Student: The target is a bacterial YEATS domain-containing protein: MDIQIKQNVIRSSDGRIKYKRFSPNGRDHYHLGVWIDGEERDLDQISFVEYRLHSTFTNPLRRSANRRNNFSITFWTWGMFQIEVTLHLHNGQTQRLSHNLAYQLPADEGNNYVDVSQKEEC

The starting binder is: SNFFFSGMSKSEQLLFKAMDMVDVSVNQVGKISKKKVKKIMKMLKGDPEALKLFLFDLKEYKKEQ

Modelled complex:
């Protein structure tokens, strides 16, 4: 079985990277998607996927049984960390993978980003 | 390392938890229920800035649905 872990920084409908501050002096957070990828025959053997996020998440163990979106999860983060991935097969077997969540953020030289924090039109 | 989240304020942690509860619900059932939203708002009641940011984010999230 050849399964890869994929990720992206999720963009708004206009193509810009969304970011959020939770306080005026807080860190910028980005919306991340993580999923598995591989051949259809390999993906079809998987019943559900568990993703273990960093321990600072309230419920760090995430699960997806949705084969149609390649067992995707999403979450907000300001940091980069290792994700432990457990594949649960229909036959009851498990396989464990590890993924380093790391992403490159382009410089804000115009229209690359949209702040979705607190926006009041004046 | 595991210390990437060290130094988050209580306010940041609450808002982070709130937004995460939305993602978990949508990832699992395709939407977030009014009951779940009320539960989140009750959790944020003591932090008006976190509550304000959560309500803004929820509105933006629904526009993308």
């Amino acid at each position: 079985m050849d399964i890869q872990i994929k990720q992206n920084v999720i963009r708004s409908s206009d193509g810009r990277i969304k970011y959020k501050r939770f306080s005026p002096n807080g860190r910028d957070h980005y919306h991340l998607g993580v999923w598995i990828d591989g051949e259809e025959r390999d993906l079809d053997q998987i019943s559900f996927v568990e993703y273990r996020l960093h321990s600072t998440f309230t419920n760090p163990l995430r699960r997806s049984a949705n084969r149609r979106n390649n067992f995707s999860i999403t979450f907000w983060t300001w940091g980069m960390f290792q994700i432990e991935v457990t594949l649960h097969l229909h036959n009851g077997q498990t396989q464990r993978l590890s993924h380093n969540l790391a992403y490159q953020l382009p410089a804000d030289e115009g229209n690359n980003y949209v702040d979705v924090s607190q926006k009041e039109e004046c | 390392s595991n210390f990437f989240f060290s130094g988050m304020s209580k306010s940041e942690q609450l808002l982070f938890k709130a937004m995460d509860m939305v993602d978990v619900s949508v990832n699992q059932v395709g939407k977030i229920s009014k009951k779940k939203v009320k539960k989140i708002m009750k959790m944020l009641k003591g932090d008006p800035e976190a509550l304000k940011l959560f309500l803004f984010d929820l509105k933006e999230y629904k526009k993308e649905q």

Tutor: Every structure and binding outcome we discuss is computed rather than measured.

Student: True or false: V24L/L53M/E64L changes binding very little.

Tutor: False; predicted binding deteriorates. Neither the starting binder nor this mutant finds a reliable placement on the target, so contacts cannot explain why. The start remains the parent sequence.

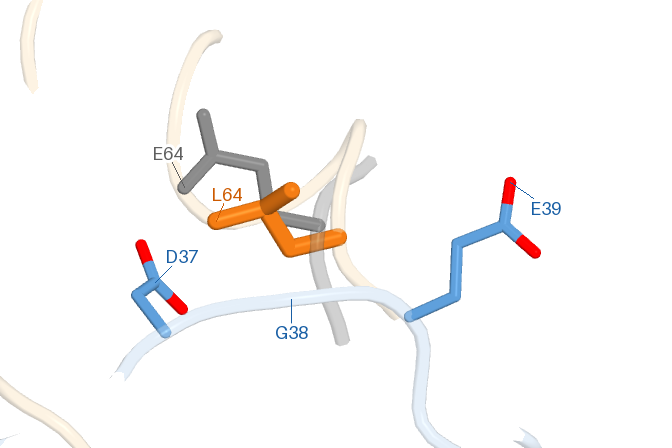
E64L near target Asp37, Gly38 and Glu39, with the old side chain gray, the new one orange and target residues blue. Each close-up shows one of several predicted models, with close polar atoms joined by dashes; a bond that most other predictions lack is treated as absent in the text.

Student: Does E12D/S25E/D57I make the association less stable?

Tutor: No, the modelled association becomes more stable, and a defined pose emerges. In helix 1, Asp12 rests against target Phe22 and hydrogen-bonds to the target's Ser23 backbone, while Glu25 makes no lasting contact. In helix 3, Ile57 meets target Val116, plausibly a better partner for isoleucine than for aspartate. All three mutations enter the parent sequence.

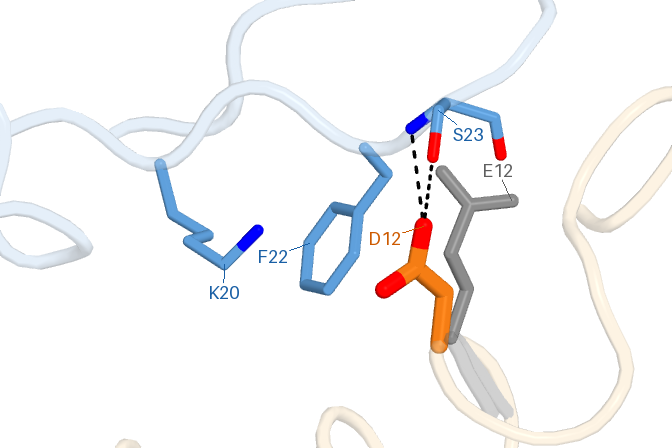
E12D with target Lys20, Phe22 and Ser23.

Student: Would G7Y/D12L/K59R compromise the binder's hold?

Tutor: Very likely; the predicted hold is far weaker, with no trustworthy pose. Leucine cannot make Asp12's side-chain hydrogen bond, and tyrosine may crowd the loop where Gly7 brushes target Ser23 and Pro24. Lys59 has no regular partner to lose.

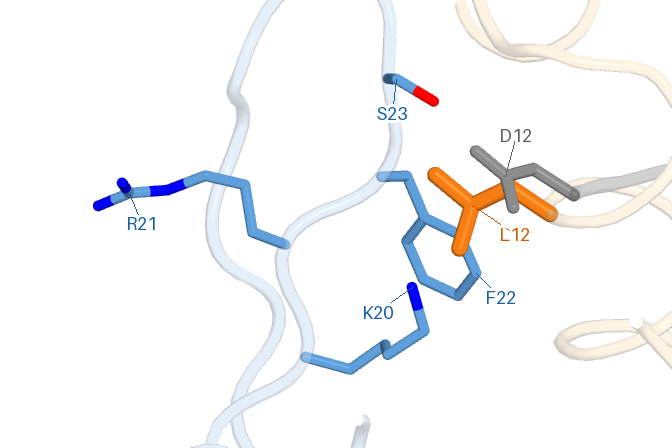
D12L with target Lys20, Phe22 and Ser23.

Student: True or false: G7N/D20W leaves binding much the same.

Tutor: False; computed binding deteriorates sharply and the placement becomes uncertain. Tryptophan removes the charge behind binder Asp20's salt bridge to target Arg62, though replacing the flexible Gly7 could also contribute.

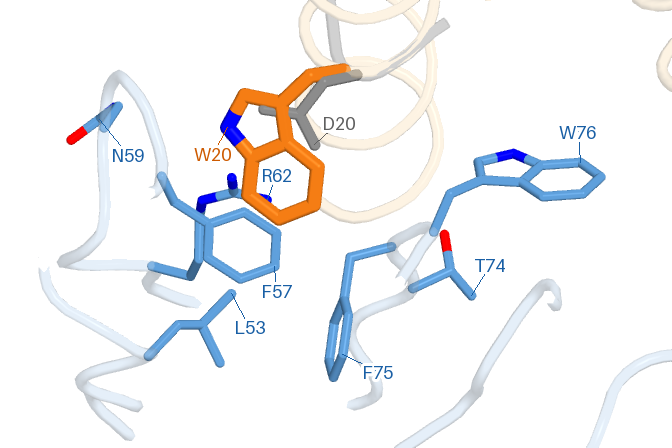
D20W with target Phe57, Arg62 and Trp76.

Student: Does N2D/Q28E/I57E destabilize the complex?

Tutor: Yes, greatly, in the prediction, and no clear pose survives. Binder Asn2 and Gln28 only graze target Thr56 and Arg63, respectively. I suspect the larger cost is putting a charge where Ile57 lies against target Val116.

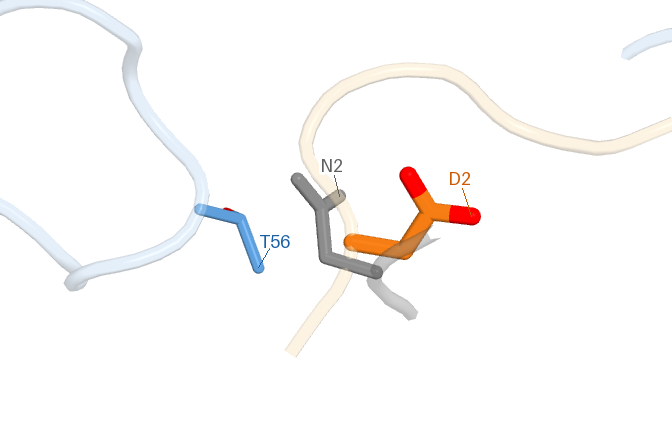
N2D with target Thr56.

Student: Would S6A/D23P/E60Q loosen the hold?

Tutor: Yes, severely, by the model, which cannot place this mutant reliably. Binder Asp23 hydrogen-bonds to target His31 and Thr74; proline cannot do that and tends to disrupt helices. Ser6 and Glu60 have little contact to give up.

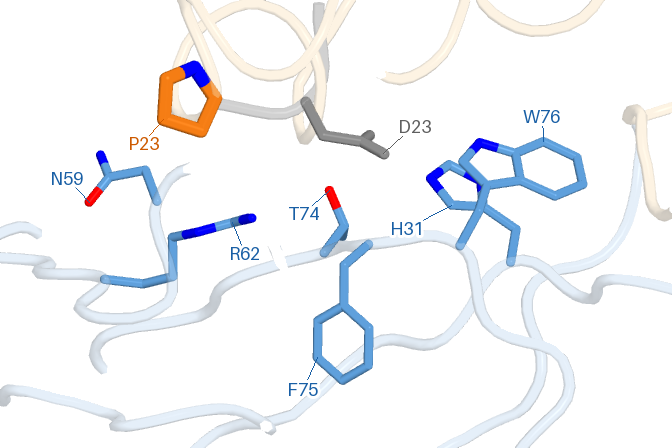
D23P with target His31, Thr74 and Trp76.

Student: True or false: S6K/L53E/F56E makes little difference to binding.

Tutor: False; predicted binding improves greatly. Glu53 keeps leucine's contact with target Ser117, adds a hydrogen bond to it and forms a salt bridge with target Lys20. Glu56 lies against target Ser117 and Lys119, where phenylalanine touched Val116, Lys119 and Glu120. Acids probably suit this lysine-bearing patch. The previously unengaged position 6 now skims target Asn25 and Gly26.

Elsewhere, binder Met19 reaches target Lys20 and Asp23 gains a hydrogen bond to target Trp76, while binder Tyr61 loses one to target His31. The three mutations share the credit and join the parent sequence.

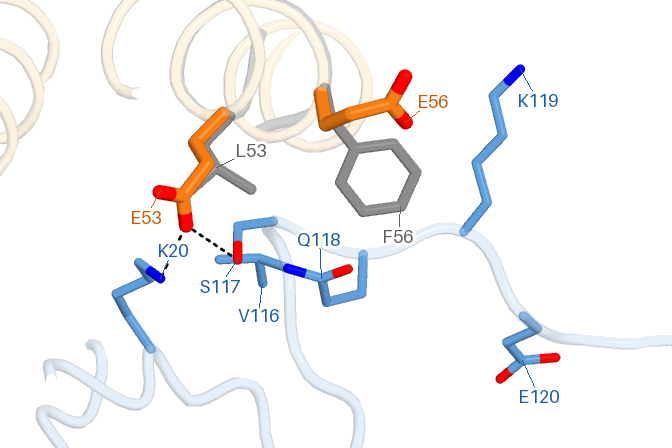
L53E/F56E with target Lys20, Ser117 and Lys119.

Student: Does G7S/S9N/L15M make the association less stable?

Tutor: Yes, much less stable in the model. Gly7's backbone hydrogen-bonds to target Ser23 and Gly26, whereas serine merely grazes target Asn25. The loop may need a shape that glycine adopts more easily. Asn9 stays peripheral and Met15 keeps leucine's contact with target Phe22, but binder Glu60 leaves target Lys18.

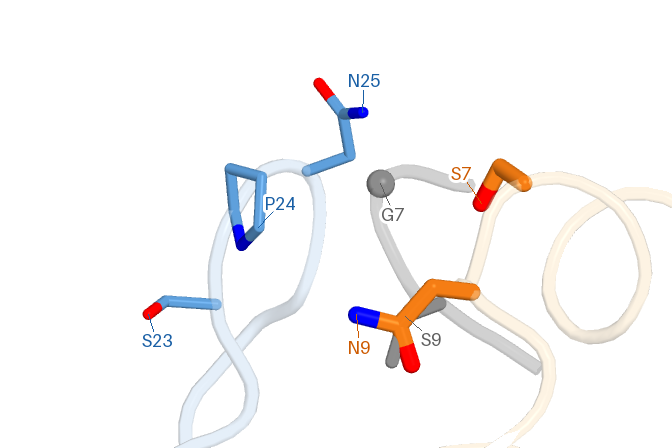
G7S/S9N with target Ser23, Pro24 and Asn25.

Student: Would L15V/F16L/E56F compromise the hold?

Tutor: Yes, the expected hold is far poorer, with no dependable pose. Binder Leu15 covers target Phe22, and Phe16 nestles among target His29, Phe57 and Trp76. Smaller side chains may underfill these aromatic surfaces. Phe56 also removes the acid beside target Lys119.

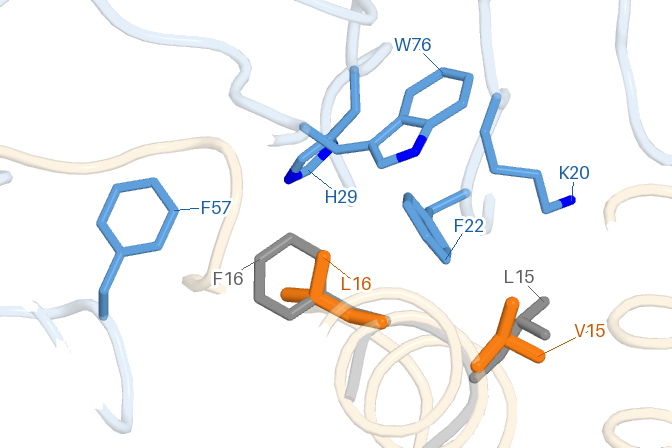
L15V/F16L with target Phe22, His29, Phe57 and Trp76.

Student: True or false: G7S/D23M/E56L hardly changes binding.

Tutor: False; predicted binding falls steeply and the pose is unresolved. Methionine cannot reproduce Asp23's hydrogen bonds to target His31, Thr74 and Trp76. The loop glycine and the acid at 56 go too, so the blame cannot be divided.

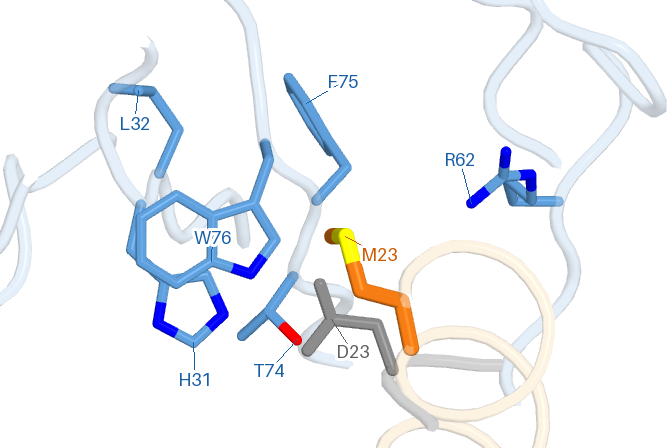
D23M with target His31, Thr74 and Trp76.

Student: Does F3M/M19F weaken the association?

Tutor: Yes, the computed association is far weaker, without a credible placement. Binder Phe3 leans on target Trp78, and Met19 fits against target Lys20 and Trp76. Both replacements remain hydrophobic, so shape probably matters: a flat ring is lost at one site and a flexible chain at the other.

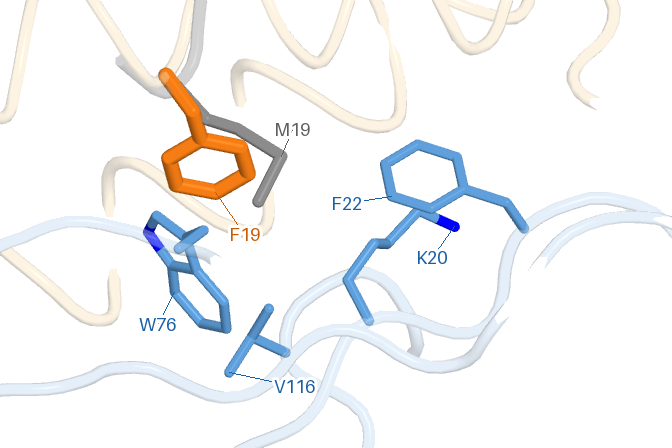
M19F with target Lys20, Phe22 and Trp76.

Student: Would D20S/D23N/K59S undermine the hold?

Tutor: Yes, substantially, according to the prediction, and the pose becomes unreliable. Ser20 cannot form a salt bridge with target Arg62. Asn23 keeps aspartate's size but swaps an acceptor oxygen for a donor group, which may not suit its target partners. Position 59 is away from the contacts.

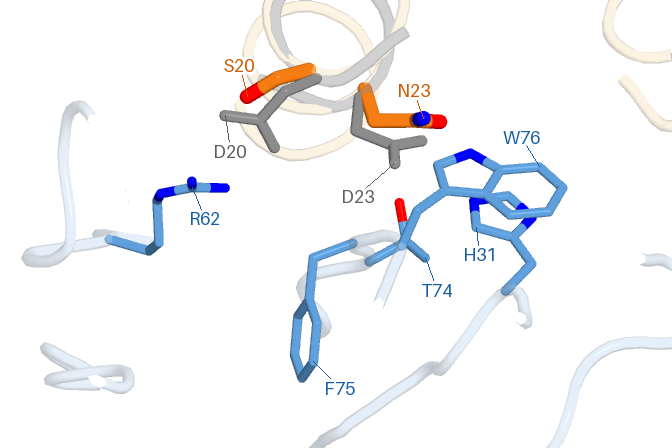
D20S/D23N with target His31, Arg62, Thr74 and Trp76.

Student: True or false: D23E/E49K/I57Y has little effect on binding.

Tutor: False; modelled binding deteriorates greatly. The longer Glu23 keeps hydrogen bonds to target His31 and Thr74 but loses the one to Trp76, which now bonds to binder Tyr57. Tyrosine retains isoleucine's contact with target Val116, yet binder positions 53, 56 and 57 all leave target Ser117. Perhaps the added bulk displaces helix 3. Position 49 stays unengaged.

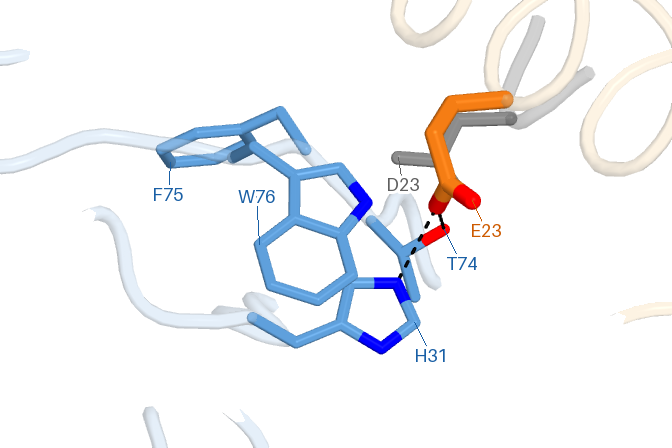
D23E with target His31, Thr74 and Trp76.

Student: Does K36F/E49I make the association less stable?

Tutor: No, it is predicted to become more stable. Neither position 36, in helix 2, nor 49, in helix 3, contacts the target consistently before or after. Binder Asp23 gains contact with target Phe75, while hydrogen bonds from Asp12 to target Ser23 and from Glu53 to target Ser117 drop out in this comparison. The contacts do not explain the gain. Both mutations enter the parent sequence.

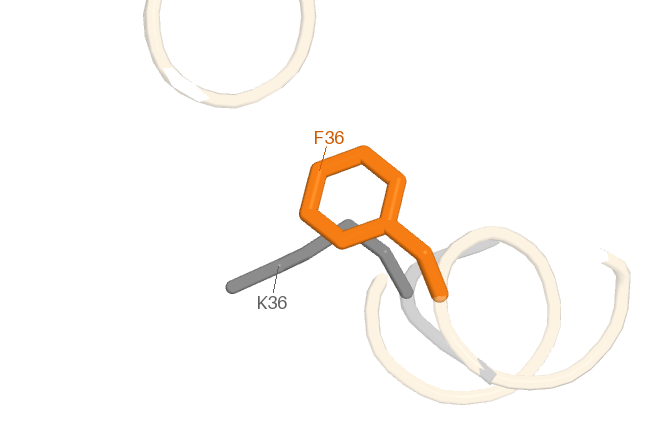
K36F, with no target residue close enough to draw.

Student: Would G7N/E53L/I57D compromise the hold?

Tutor: Yes, the predicted hold is far weaker, with no convincing pose. Leu53 gives up the salt bridge to target Lys20, Asp57 puts a charge where isoleucine met target Val116, and Asn7 may disturb the backbone bond to target Gly26.

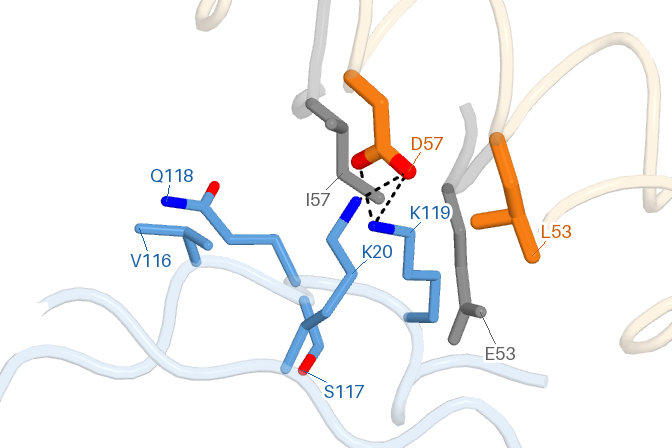
E53L/I57D with target Lys20, Val116 and Ser117.

Student: True or false: D20Q/N27D/E56K leaves binding nearly unchanged.

Tutor: False; computed binding worsens markedly, and the binder shifts. Gln20 trades the salt bridge with target Arg62 for contact with target Phe57 and a hydrogen bond to the Trp76 backbone. Asp27 keeps asparagine's contacts with target Ile73 and Thr74, and Lys56 still touches target Ser117. However, binder Gly7 and Glu60 lose their hydrogen bonds to target Gly26 and Ser12. Altered charges may unsettle the whole arrangement.

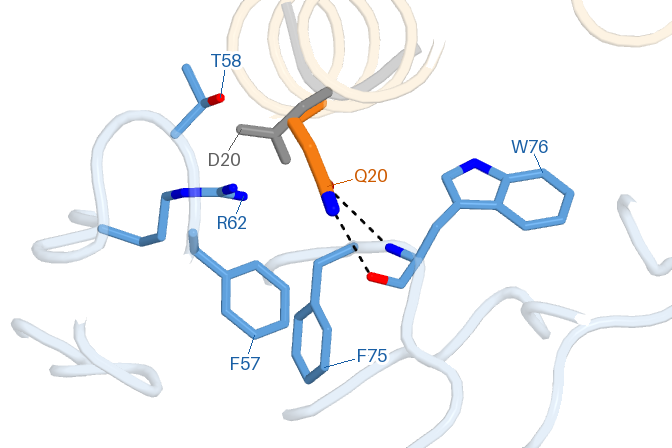
D20Q with target Phe57, Arg62 and Trp76.

Student: Does D23G/Y61S destabilize the association?

Tutor: Yes, strongly, in the model, leaving no reliable placement. Glycine removes Asp23's side-chain hydrogen bonds, and serine is probably too short to replace Tyr61, which lies against target His31 and hydrogen-bonds to Trp76.

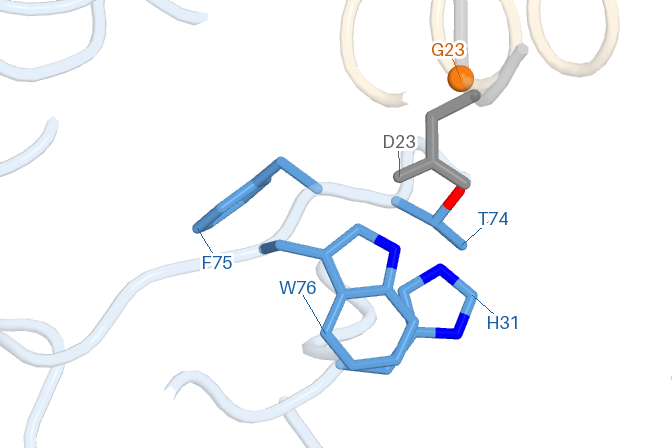
D23G with target His31, Thr74, Phe75 and Trp76.

Student: Which design comes out best?

Tutor: The one carrying S6K/E12D/S25E/K36F/E49I/L53E/F56E/D57I, which has a confident modelled interface and is predicted to bind far better than the start.

Its sequence is: SNFFFKGMSKSDQLLFKAMDMVDVEVNQVGKISKKFVKKIMKMLKGDPIALKEFLEILKEYKKEQ

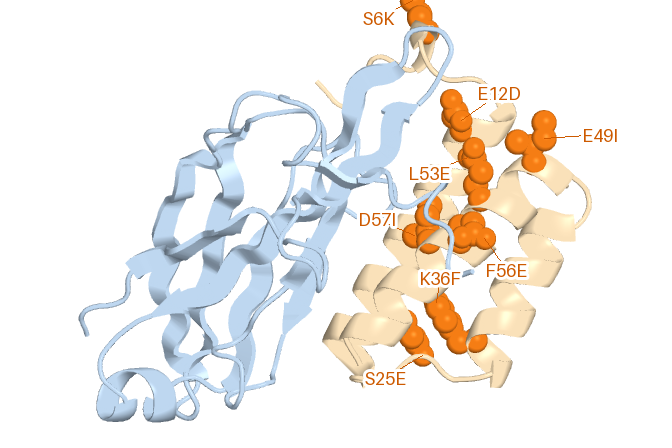
The final complex, with the target pale blue, the binder pale orange and side chains that differ from the start as orange spheres.

Student: What does this target want from a binder?

Tutor: Mutations always come in groups here, so individual preferences are inferences. In helix 1, the predictions favor short acids: Asp12 by target Phe22 and Ser23, Asp20 opposite target Arg62, and Asp23 among target His31, Thr74 and Trp76. Binder Asn27 adds hydrogen bonds to target Thr74. Hydrophobic Leu15, Phe16 and Met19 cover the target's aromatic surface around Phe22 and Trp76. In the preceding loop, glycine at 7 lets the backbone meet target Gly26, and Phe4 rests on target Trp78.

In helix 3, they favor glutamates at 53, 60 and 64 facing target Lys20 and Lys18, and at 56 by target Ser117, with isoleucine at 57 against target Val116 and tyrosine at 61 by target His31 and Trp76.

They disfavor replacing Gly7, neutralizing Asp20, changing Asp23 even conservatively, reshaping the hydrophobic contacts, or putting an acid or a bulky ring at 57.